# Designing a minibinder for a pyridoxamine 5'-phosphate oxidase N-terminal domain-containing protein

The target, a pyridoxamine 5'-phosphate oxidase N-terminal domain-containing protein: MKEELRARARAVIDGNLYMVLATVGPDGAPWASPVFYATEDGRDFYWMSSPEVTHSRNVAHEPRVSIVLHDSTAKVGTAAPLALYLSARAEELDGDGIPEALRVYPGDPSRGGRPPAPEAVRAPGKWRMYRARVTEYSVICPRDGGPCAEHGLDHEHRTTLEL

The starting minibinder: GLDRSKVKGFTEEQIDDVIAFHRQYVNALILDTEETPEEAIEDVAELLVLYLKDYKGEDVSYEQAKEALQIVYEANQ

Predicted complex (target, then binder):
């Protein structure tokens, strides 16, 4: 069961181009942003953004973020999980973090992405590289009409995974 | 779709790069920043010029990059 869920979670990561990044600003307001990501290991997620956009300013204020990955085109009734939930800490990269990010970003060429020039993603360039490092993975805990096998819970809940 | 002959002064491979930059960066800026399409295209044109120079050794002007991105943007409306 857990191995099947892990395989499905990896398939969700590999099958998407964008993730929904949830950030929080100084006023406590939530903000959701789709960002084009790349990841090699499913633990470090990289993207490029202007440091002036809302989600970048929010990350500078509060580095804890939430991420959702899902295939919104899957037909109703297809196999779960359709959504992967990540808790992560995000940061703007500088120095040696930039070439490390560019080794991974924008991912496999088949995704059609193009990397930024290194000078564009450091001062005085207008853009930056960002990394979210995952601290927890979760999915909807599977149930077969009754209490789940893992927790004995007879209602919707999440279960954590180790990837 | 896109009439590639409208993207004057670009090779077919460079046109693919323009399309990728529109998809990957122009659309993202519009969604994330409430920038106008014109503002997003201006910012990404600079990124495109730097990419072509640094990764391919190819020189295009900012104005050429901006025009190419505008053409691709309009073709996708």
């Amino acid at each position: 069961m857990k191995e099947e869920l892990r395989a499905r979670a990896r398939a969700v990561i590999d099958g998407n181009l964008y993730m929904v990044l949830a950030t929080v600003g100084p006023d406590g307001a939530p903000w959701a942003s789709p960002v084009f990501y790349a990841t090699e290991d499913g633990r470090d997620f990289y993207w490029m953004s202007s440091p002036e956009v809302t989600h970048s300013r929010n990350v500078a204020h509060e580095p804890r973020v939430s991420i959702v990955l899902h295939d919104s085109t899957a037909k109703v009734g297809t196999a779960a999980p359709l959504a992967l939930y990540l808790s992560a800490r995000a940061e703007e990269l500088d120095g040696d973090g930039i070439p490390e990010a560019l080794r991974v970003y924008p991912g496999d060429p088949s995704r059609g992405g193009r990397p930024p020039a290194p000078e564009a993603v450091r001062a005085p360039g207008k853009w930056r590289m960002y990394r979210a490092r995952v601290t927890e993975y979760s999915v909807i805990c599977p149930r077969d009409g009754g209490p789940c096998a893992e927790h004995g819970l007879d209602h919707e809940h999440r279960t954590t995974l180790e990837l | 779709g896109l009439d590639r002959s409208k993207v004057k002064g670009f090779t077919e491979e460079q046109i693919d790069d323009v399309i990728a930059f529109h998809r990957q960066y122009v659309n993202a800026l519009i969604l994330d920043t409430e920038e106008t399409p014109e503002e997003a295209i201006e910012d990404v044109a600079e990124l495109l010029v730097l990419y072509l120079k640094d990764y391919k050794g190819e020189d295009v002007s900012y104005e050429q990059a901006k025009e190419a991105l505008q053409i691709v943007y309009e073709a996708n409306q």

All structures and outcomes here are computed rather than measured, and real binding may differ.

## Around the target's Arg114

Round 1 puts aspartate in place of the binder's Arg23 and leucine in place of Tyr25, both in helix 1, and isoleucine in place of Leu50 in helix 2. On the target, Arg23's backbone hydrogen-bonds to Tyr18, Tyr25 touches Met48 and bonds to Arg114's backbone, and Leu50 meets Glu119 and Ala120. The combination is predicted to harm binding, so the starting design remains the baseline. Asp23 keeps the backbone bond, but Leu25 lacks a hydroxyl to bond with Arg114 and Ile50 loses Ala120. Either loss could contribute.

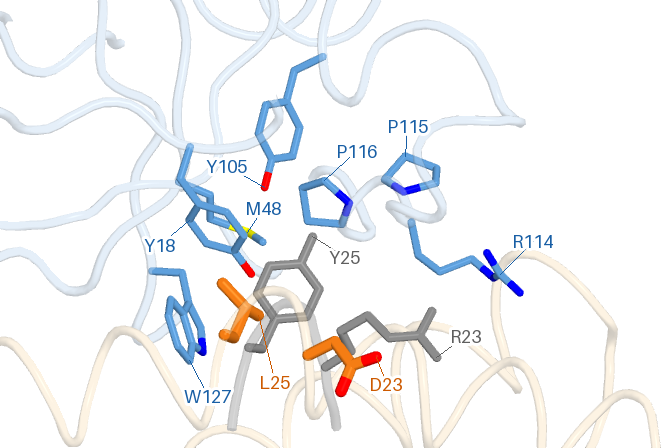
Leucine in place of Tyr25 and aspartate in place of Arg23 near the target's Tyr18, Met48 and Arg114, with old side chains gray, new ones orange and target residues blue. Each close-up shows one of several predicted models, with close polar atoms joined by dashes; some don't hold up in repeat predictions, and the text doesn't count them.

Round 2 tries threonine in place of Ala20, methionine in place of Gln24 and valine in place of Asp43. Ala20 rests against the target's Arg114. Gln24 lies against Phe36, Gly113 and Arg114, hydrogen-bonding to Tyr105 and Arg114's backbone, while Asp43 forms a salt bridge with Lys126 and touches Trp127. This variant is expected to bind much more weakly than the baseline. No reliable bound arrangement emerges, perhaps because methionine and valine cannot reproduce those polar interactions.

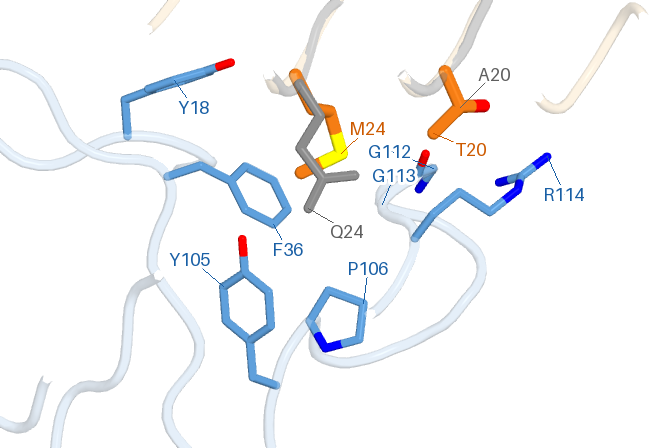
Methionine in place of Gln24 and threonine in place of Ala20, overlaid on the earlier pose near the target's Phe36, Tyr105 and Arg114.

Round 3 has methionine in place of Thr33, tryptophan in place of Glu46 and valine in place of Leu47. On the target, Thr33 touches Val53, Glu46 pairs with Lys126, and Leu47 nestles against Met48, Pro116 and Trp127. With these replacements, predicted binding weakens sharply, and the binder's placement becomes uncertain. Removing a salt bridge and shortening a hydrophobic side chain are both plausible causes.

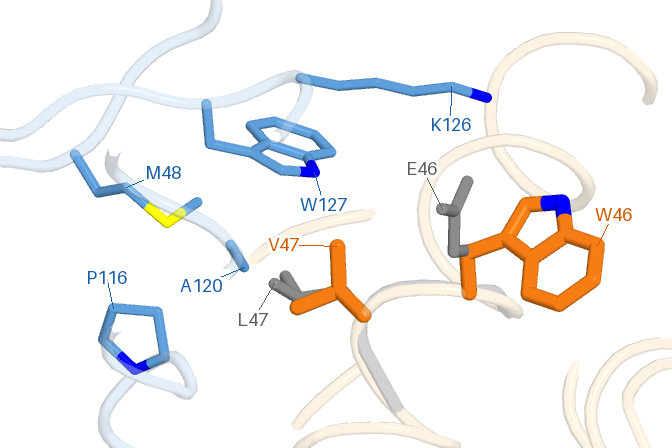
Valine in place of Leu47 and tryptophan in place of Glu46, overlaid on the earlier pose near the target's Met48, Lys126 and Trp127.

Round 4 tests only asparagine in place of Gln24, the residue that bonds to the target's Tyr105 and Arg114. Versus the baseline, this is predicted to be a far weaker binder, and it has no dependable docked position. Asparagine carries the same amide on a shorter stem, which may position it poorly for glutamine's partners.

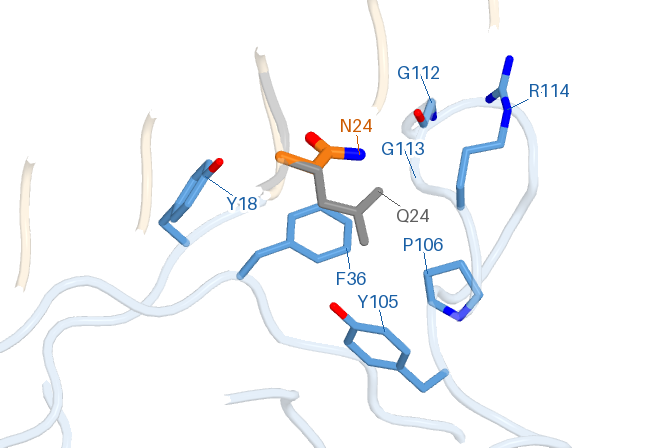
Asparagine in place of Gln24, overlaid on the earlier pose near the target's Tyr105, Gly113 and Arg114.

## The face of helix 2

Round 5 puts phenylalanine in place of Leu50, which lies against the target's Glu119 and Ala120. The binder is expected to underperform the baseline by a wide margin. Its contacts cannot be read with confidence, but a rigid ring may fit badly against this short target helix.

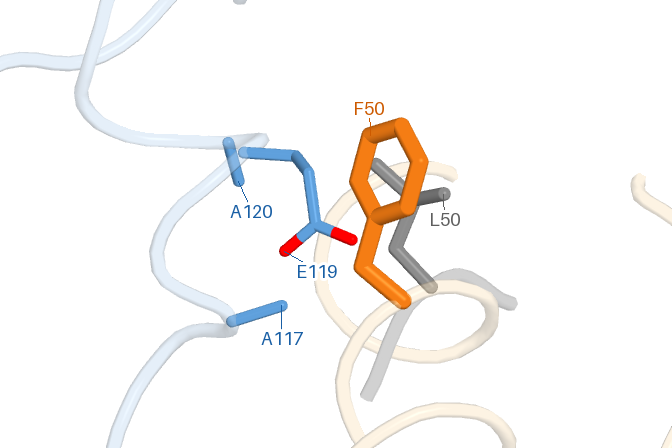
Phenylalanine in place of Leu50 beside the target's Ala117, Glu119 and Ala120.

Round 6 tries isoleucine in place of Asp43, a partner of the target's Lys126 and Trp127. The replacement is predicted to be very harmful to binding, and no trustworthy complex results. A branched hydrocarbon probably makes a poor neighbor for the charged lysine, even with a tryptophan nearby.

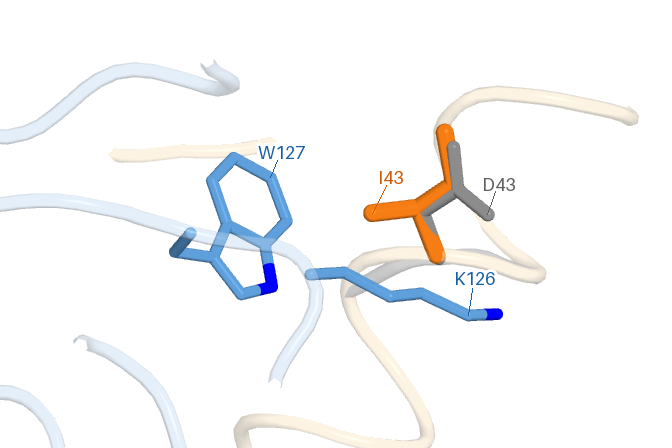
Isoleucine in place of Asp43, overlaid on the earlier pose beside the target's Lys126 and Trp127.

## Helix 1 and the target's strands

Round 7 combines threonine in place of Gln24, glutamine in place of Asp32 and serine in place of Asp54. Gln24 bonds to the target's Tyr105 and Arg114, Asp32 touches His55, and Asp54 rests on Ala117, close to the like-charged Glu119. This variant is predicted to bind more strongly, and it becomes the baseline.

Thr24 still meets the target's Phe36 and Gly113, though without glutamine's hydrogen bonds, and Gln32 reaches Val35. Ser54 only grazes the target but removes a likely repulsion. The binder's Arg23 and Tyr25 also gain contacts, with Gly112 and Tyr105 respectively. No single replacement can be credited.

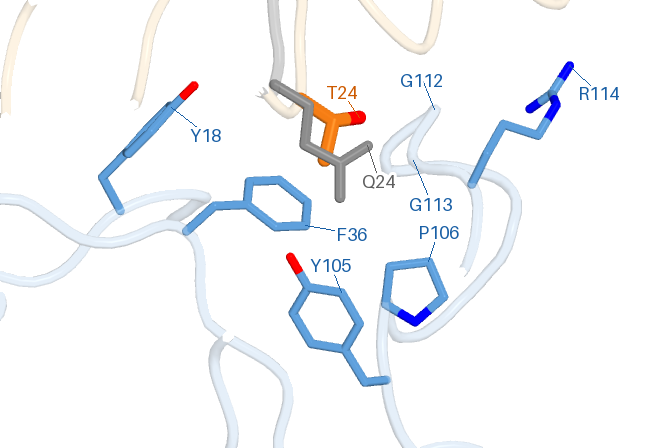
Threonine in place of Gln24 near the target's Phe36, Tyr105, Gly113 and Arg114.

Round 8 puts tyrosine in place of Leu31, which just brushes the target's Pro34. With tyrosine, modelled binding weakens. The ring makes fuller contact with Pro34, so the contacts do not explain the decline.

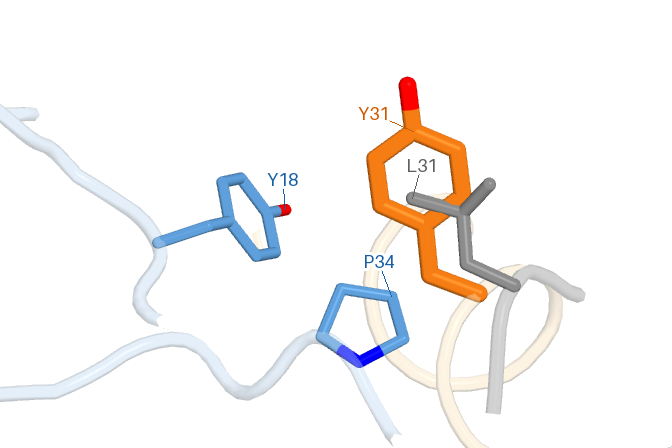
Tyrosine in place of Leu31 beside the target's Tyr18 and Pro34.

Round 9 takes tyrosine in place of Leu31 together with alanine in place of Glu46 and glycine in place of Ser54. Leu31 and Ser54 touch the target only lightly, whereas Glu46 forms a salt bridge with its Lys126. Versus the baseline, this is computed to be a much weaker binder.

Tyr31 lies against the target's Tyr18 and Pro34, and the binder's Gln32 gains a bond to Ser49. However, Ala46 and Gly54 make no lasting contact, and Arg23 loses a bond to Gly112's backbone. Since tyrosine alone costs less, the missing salt bridge or a helix loosened by glycine probably adds to the penalty.

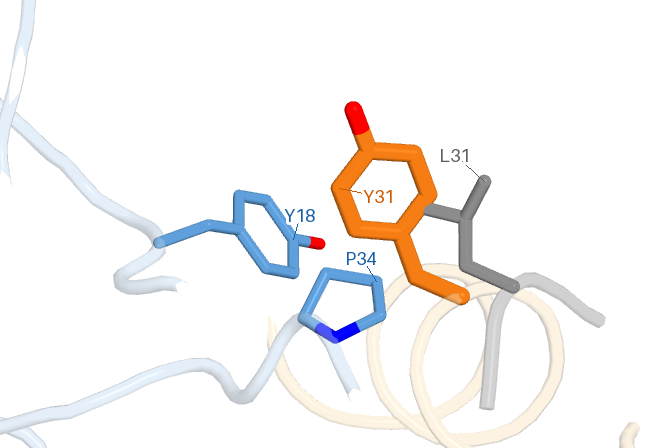
Tyrosine in place of Leu31, shown with the target's Tyr18 and Pro34.

## The proline-rich loop and its neighbors

Round 10 has leucine in place of Arg23, aspartate in place of Leu50 and lysine in place of Tyr55. Arg23 bonds to the target's Gly112 backbone, and Leu50 touches Ala120. Tyr55 covers Pro115, Pro116 and Ala117 and bonds to Pro116's backbone. The binder is expected to fall far short of the baseline. Leu23 and Asp50 make only glancing contacts, and Lys55 has no steady partner. Charged groups probably suit this largely nonpolar stretch poorly.

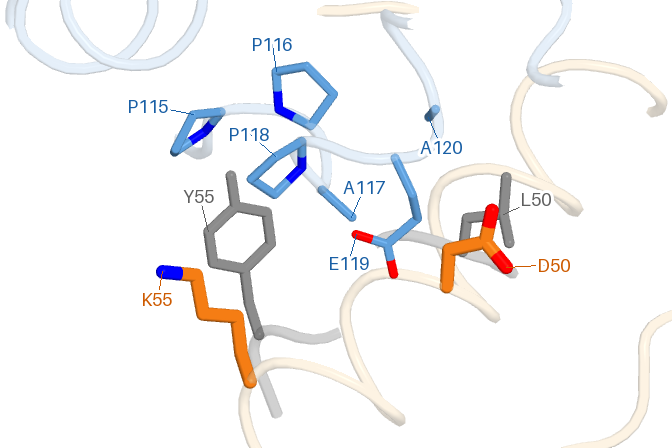
Lysine in place of Tyr55 and aspartate in place of Leu50 along the target's Pro115 to Ala120.

Round 11 tries leucine in place of Tyr51, which lies against the target's Arg114 and Pro115. The prediction is that this does great harm to binding. Leu51 keeps Arg114 but loses Pro115. The binder's Tyr55 also loses Pro115, Leu50 loses Ala120, and Arg23 loses its bond to Gly112. Aromatic rings stack well on proline, and this one may help seat its neighbors too.

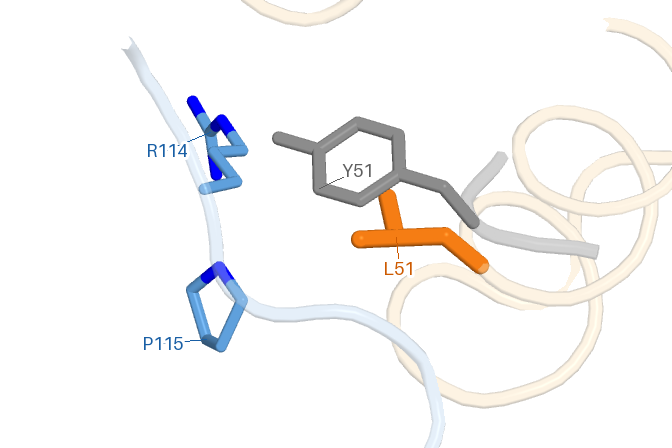
Leucine in place of Tyr51 beside the target's Arg114 and Pro115.

Round 12 puts asparagine in place of Leu31, at the fringe of the target's Pro34. The variant is expected to bind far more weakly than the baseline, and its position on the target is unresolved. So light a contact hardly accounts for this. Since tyrosine also does worse, leucine's size and nonpolar character may support the binder's own structure.

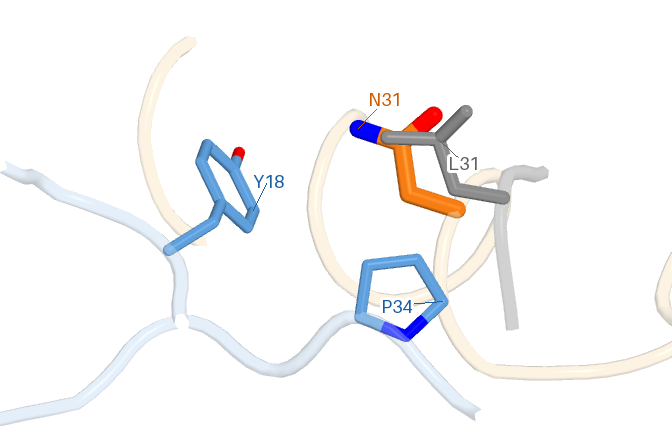
Asparagine in place of Leu31 near the target's Tyr18 and Pro34.

Round 13 tests isoleucine in place of Phe21, which rests against the target's Arg114. With isoleucine, predicted binding improves, and this design becomes the baseline. Ile21 keeps the contact, while the binder's Thr24 gains a hydrogen bond to Arg114's backbone and Tyr51 gains one to the same arginine. Thr24 gives up Gly113, and Arg23 its bond to Gly112. The smaller side chain may let Arg114 settle closer to its polar partners.

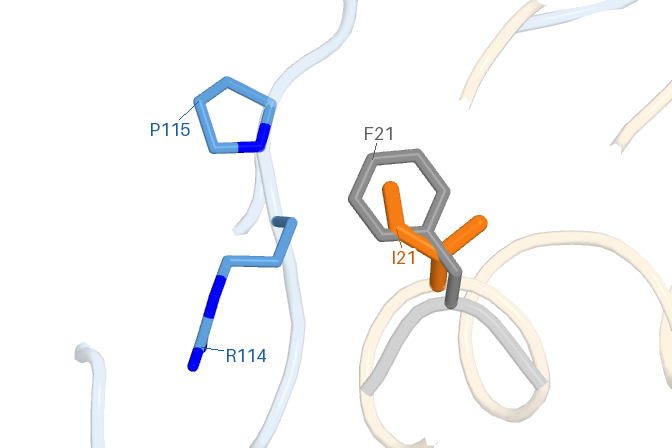
Isoleucine in place of Phe21 beside the target's Arg114 and Pro115.

Round 14 combines lysine in place of Ala28, valine in place of Ser54 and methionine in place of Tyr55. On the target, Ala28 skims Tyr18, Ser54 touches Ala117, and Tyr55 spans Pro115 to Ala117, bonding to Pro116. Versus the baseline, this is predicted to be a far weaker binder, with no convincing bound arrangement. Losing tyrosine's ring and hydroxyl is one candidate cause, and crowding by lysine is another.

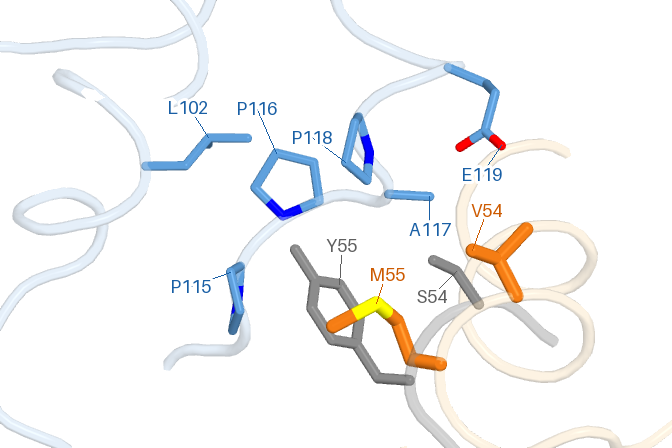
Methionine in place of Tyr55 and valine in place of Ser54 near the target's Leu102 and Pro115 to Glu119.

Round 15 puts asparagine in place of Thr24, which touches the target's Phe36 and bonds to Arg114's backbone. The binder is expected to underperform the baseline. Asn24 keeps that bond but trades Phe36 for Gly113. The binder's Tyr25 loses its contact with Tyr105, and Tyr51 its bond to Arg114. Asparagine has now trailed both glutamine and threonine, suggesting that exact shape matters here as well as polarity.

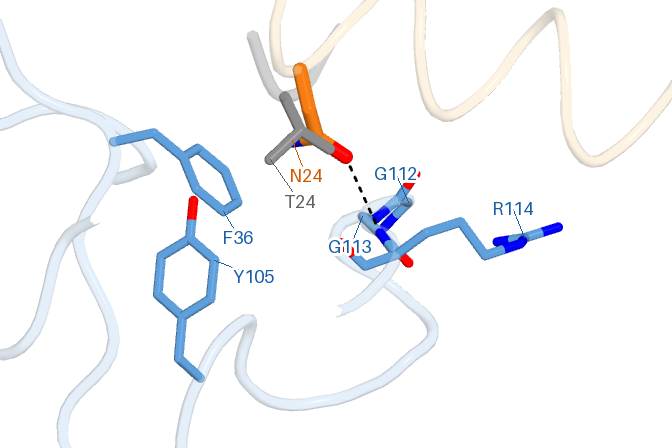
Asparagine in place of Thr24 near the target's Phe36, Gly113 and Arg114.

## The binder's two helices and the Trp127 patch

Round 16 has threonine in place of Asp16, tyrosine in place of Arg23 and phenylalanine in place of Leu47. Asp16 grazes the target's Arg114, Arg23 now bonds to Arg111's backbone, and Leu47 meets Met48 and Trp127. Together the replacements are predicted to harm binding. Thr16 and Tyr23 make only faint contacts, while Phe47 adds Pro116. The binder's Thr24 shifts to Gly112 and Gly113, and both it and Tyr51 lose their bonds to Arg114, which may outweigh the extra packing.

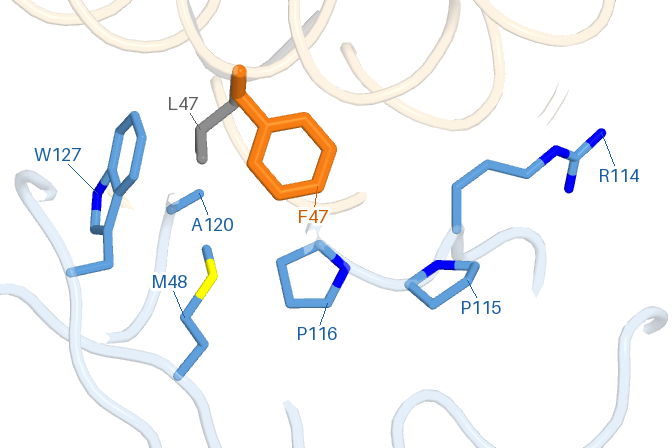
Phenylalanine in place of Leu47 among the target's Met48, Pro116 and Trp127.

Round 17 tries proline in place of Arg23, valine in place of Leu47 and histidine in place of Tyr55. Their partners on the target are, respectively, Arg111, the Met48 and Trp127 pair, and Pro115 to Ala117. The variant is expected to bind much more weakly than the baseline.

Pro23 has no steady contact, Val47 keeps only Trp127, and His55 only Pro115. The binder's Ala20 and Thr24 leave Arg114 for bonds with Gly113, and Gln32 loses a bond to Pro34. Proline may distort helix 1, while the smaller side chains cover less of the target.

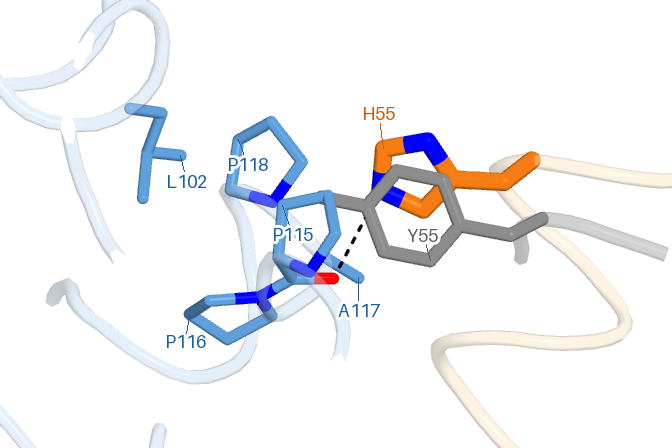
Histidine in place of Tyr55 near the target's Leu102 and Pro115 to Pro118.

Round 18 puts phenylalanine in place of Val26, a helix 1 residue with no lasting target contact. With phenylalanine, modelled binding improves, and the replacement joins the baseline. Phe26 has no steady partner on the target either, but the binder's Gln32 trades its bond to Pro34 for bonds to the backbones of Phe36 and Met48. Thr24 moves from Phe36 to Pro106, and Tyr25 loses Tyr105. The effect is probably indirect, perhaps through how helix 1 sits within the binder.

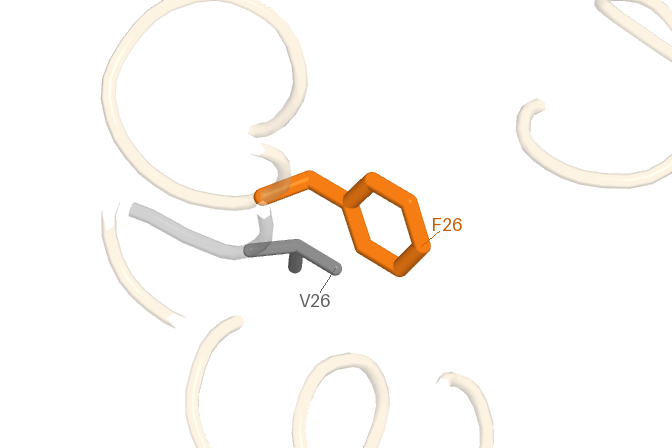
Phenylalanine in place of Val26, with no target residue close enough to be drawn.

Round 19 tests glutamate in place of Asp43, which pairs with the target's Lys126 and touches Trp127. This is predicted to be about as good a binder as the baseline, which keeps aspartate. Glu43 retains Trp127 but not the salt bridge. The binder's Arg23 gains Arg111 and Thr24 regains Phe36, while Gln32 loses Val35 and its backbone bonds. These shifts may cancel. Given the result with isoleucine, acidic character seems to matter more here than the specific salt bridge.

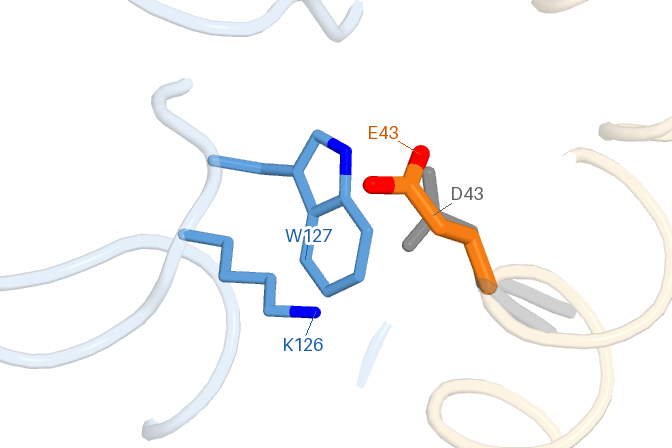
Glutamate in place of Asp43 beside the target's Lys126 and Trp127.

## The whole interface

The best design comes from round 18 and carries Ile21, Thr24, Phe26, Gln32 and Ser54. It is predicted to bind far better than the start, with a confidently modelled interface.

Its sequence: GLDRSKVKGFTEEQIDDVIAIHRTYFNALILQTEETPEEAIEDVAELLVLYLKSYKGEDVSYEQAKEALQIVYEANQ

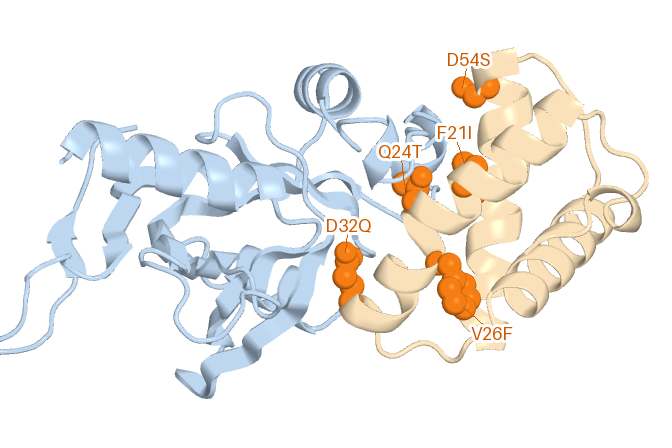
The final complex, with the target pale blue, the binder pale orange and side chains that differ from the start as orange spheres.

The predictions favor a binder that surrounds the target's Arg114, with acidic Asp17 for a salt bridge, Ala20 and Ile21 for packing, and Tyr25 and Tyr51 for hydrogen bonds. The rings of Tyr51 and Tyr55 suit the adjoining target prolines. Leucines at binder positions 47 and 50 cover the target's Met48, Trp127 and Ala120, and acids at 43 and 46 complement Lys126. Small, polar Thr24, backbone-bonding Gln32 and uncharged Ser54 are favored as a group, and Phe26 appears to help indirectly.

The predictions disfavor asparagine at binder position 24, tyrosine or asparagine at 31, isoleucine at 43, phenylalanine at 50 and leucine at 51. Every variant that replaces Arg23, Glu46, Leu47 or Tyr55 also fares worse, although none tests those positions alone.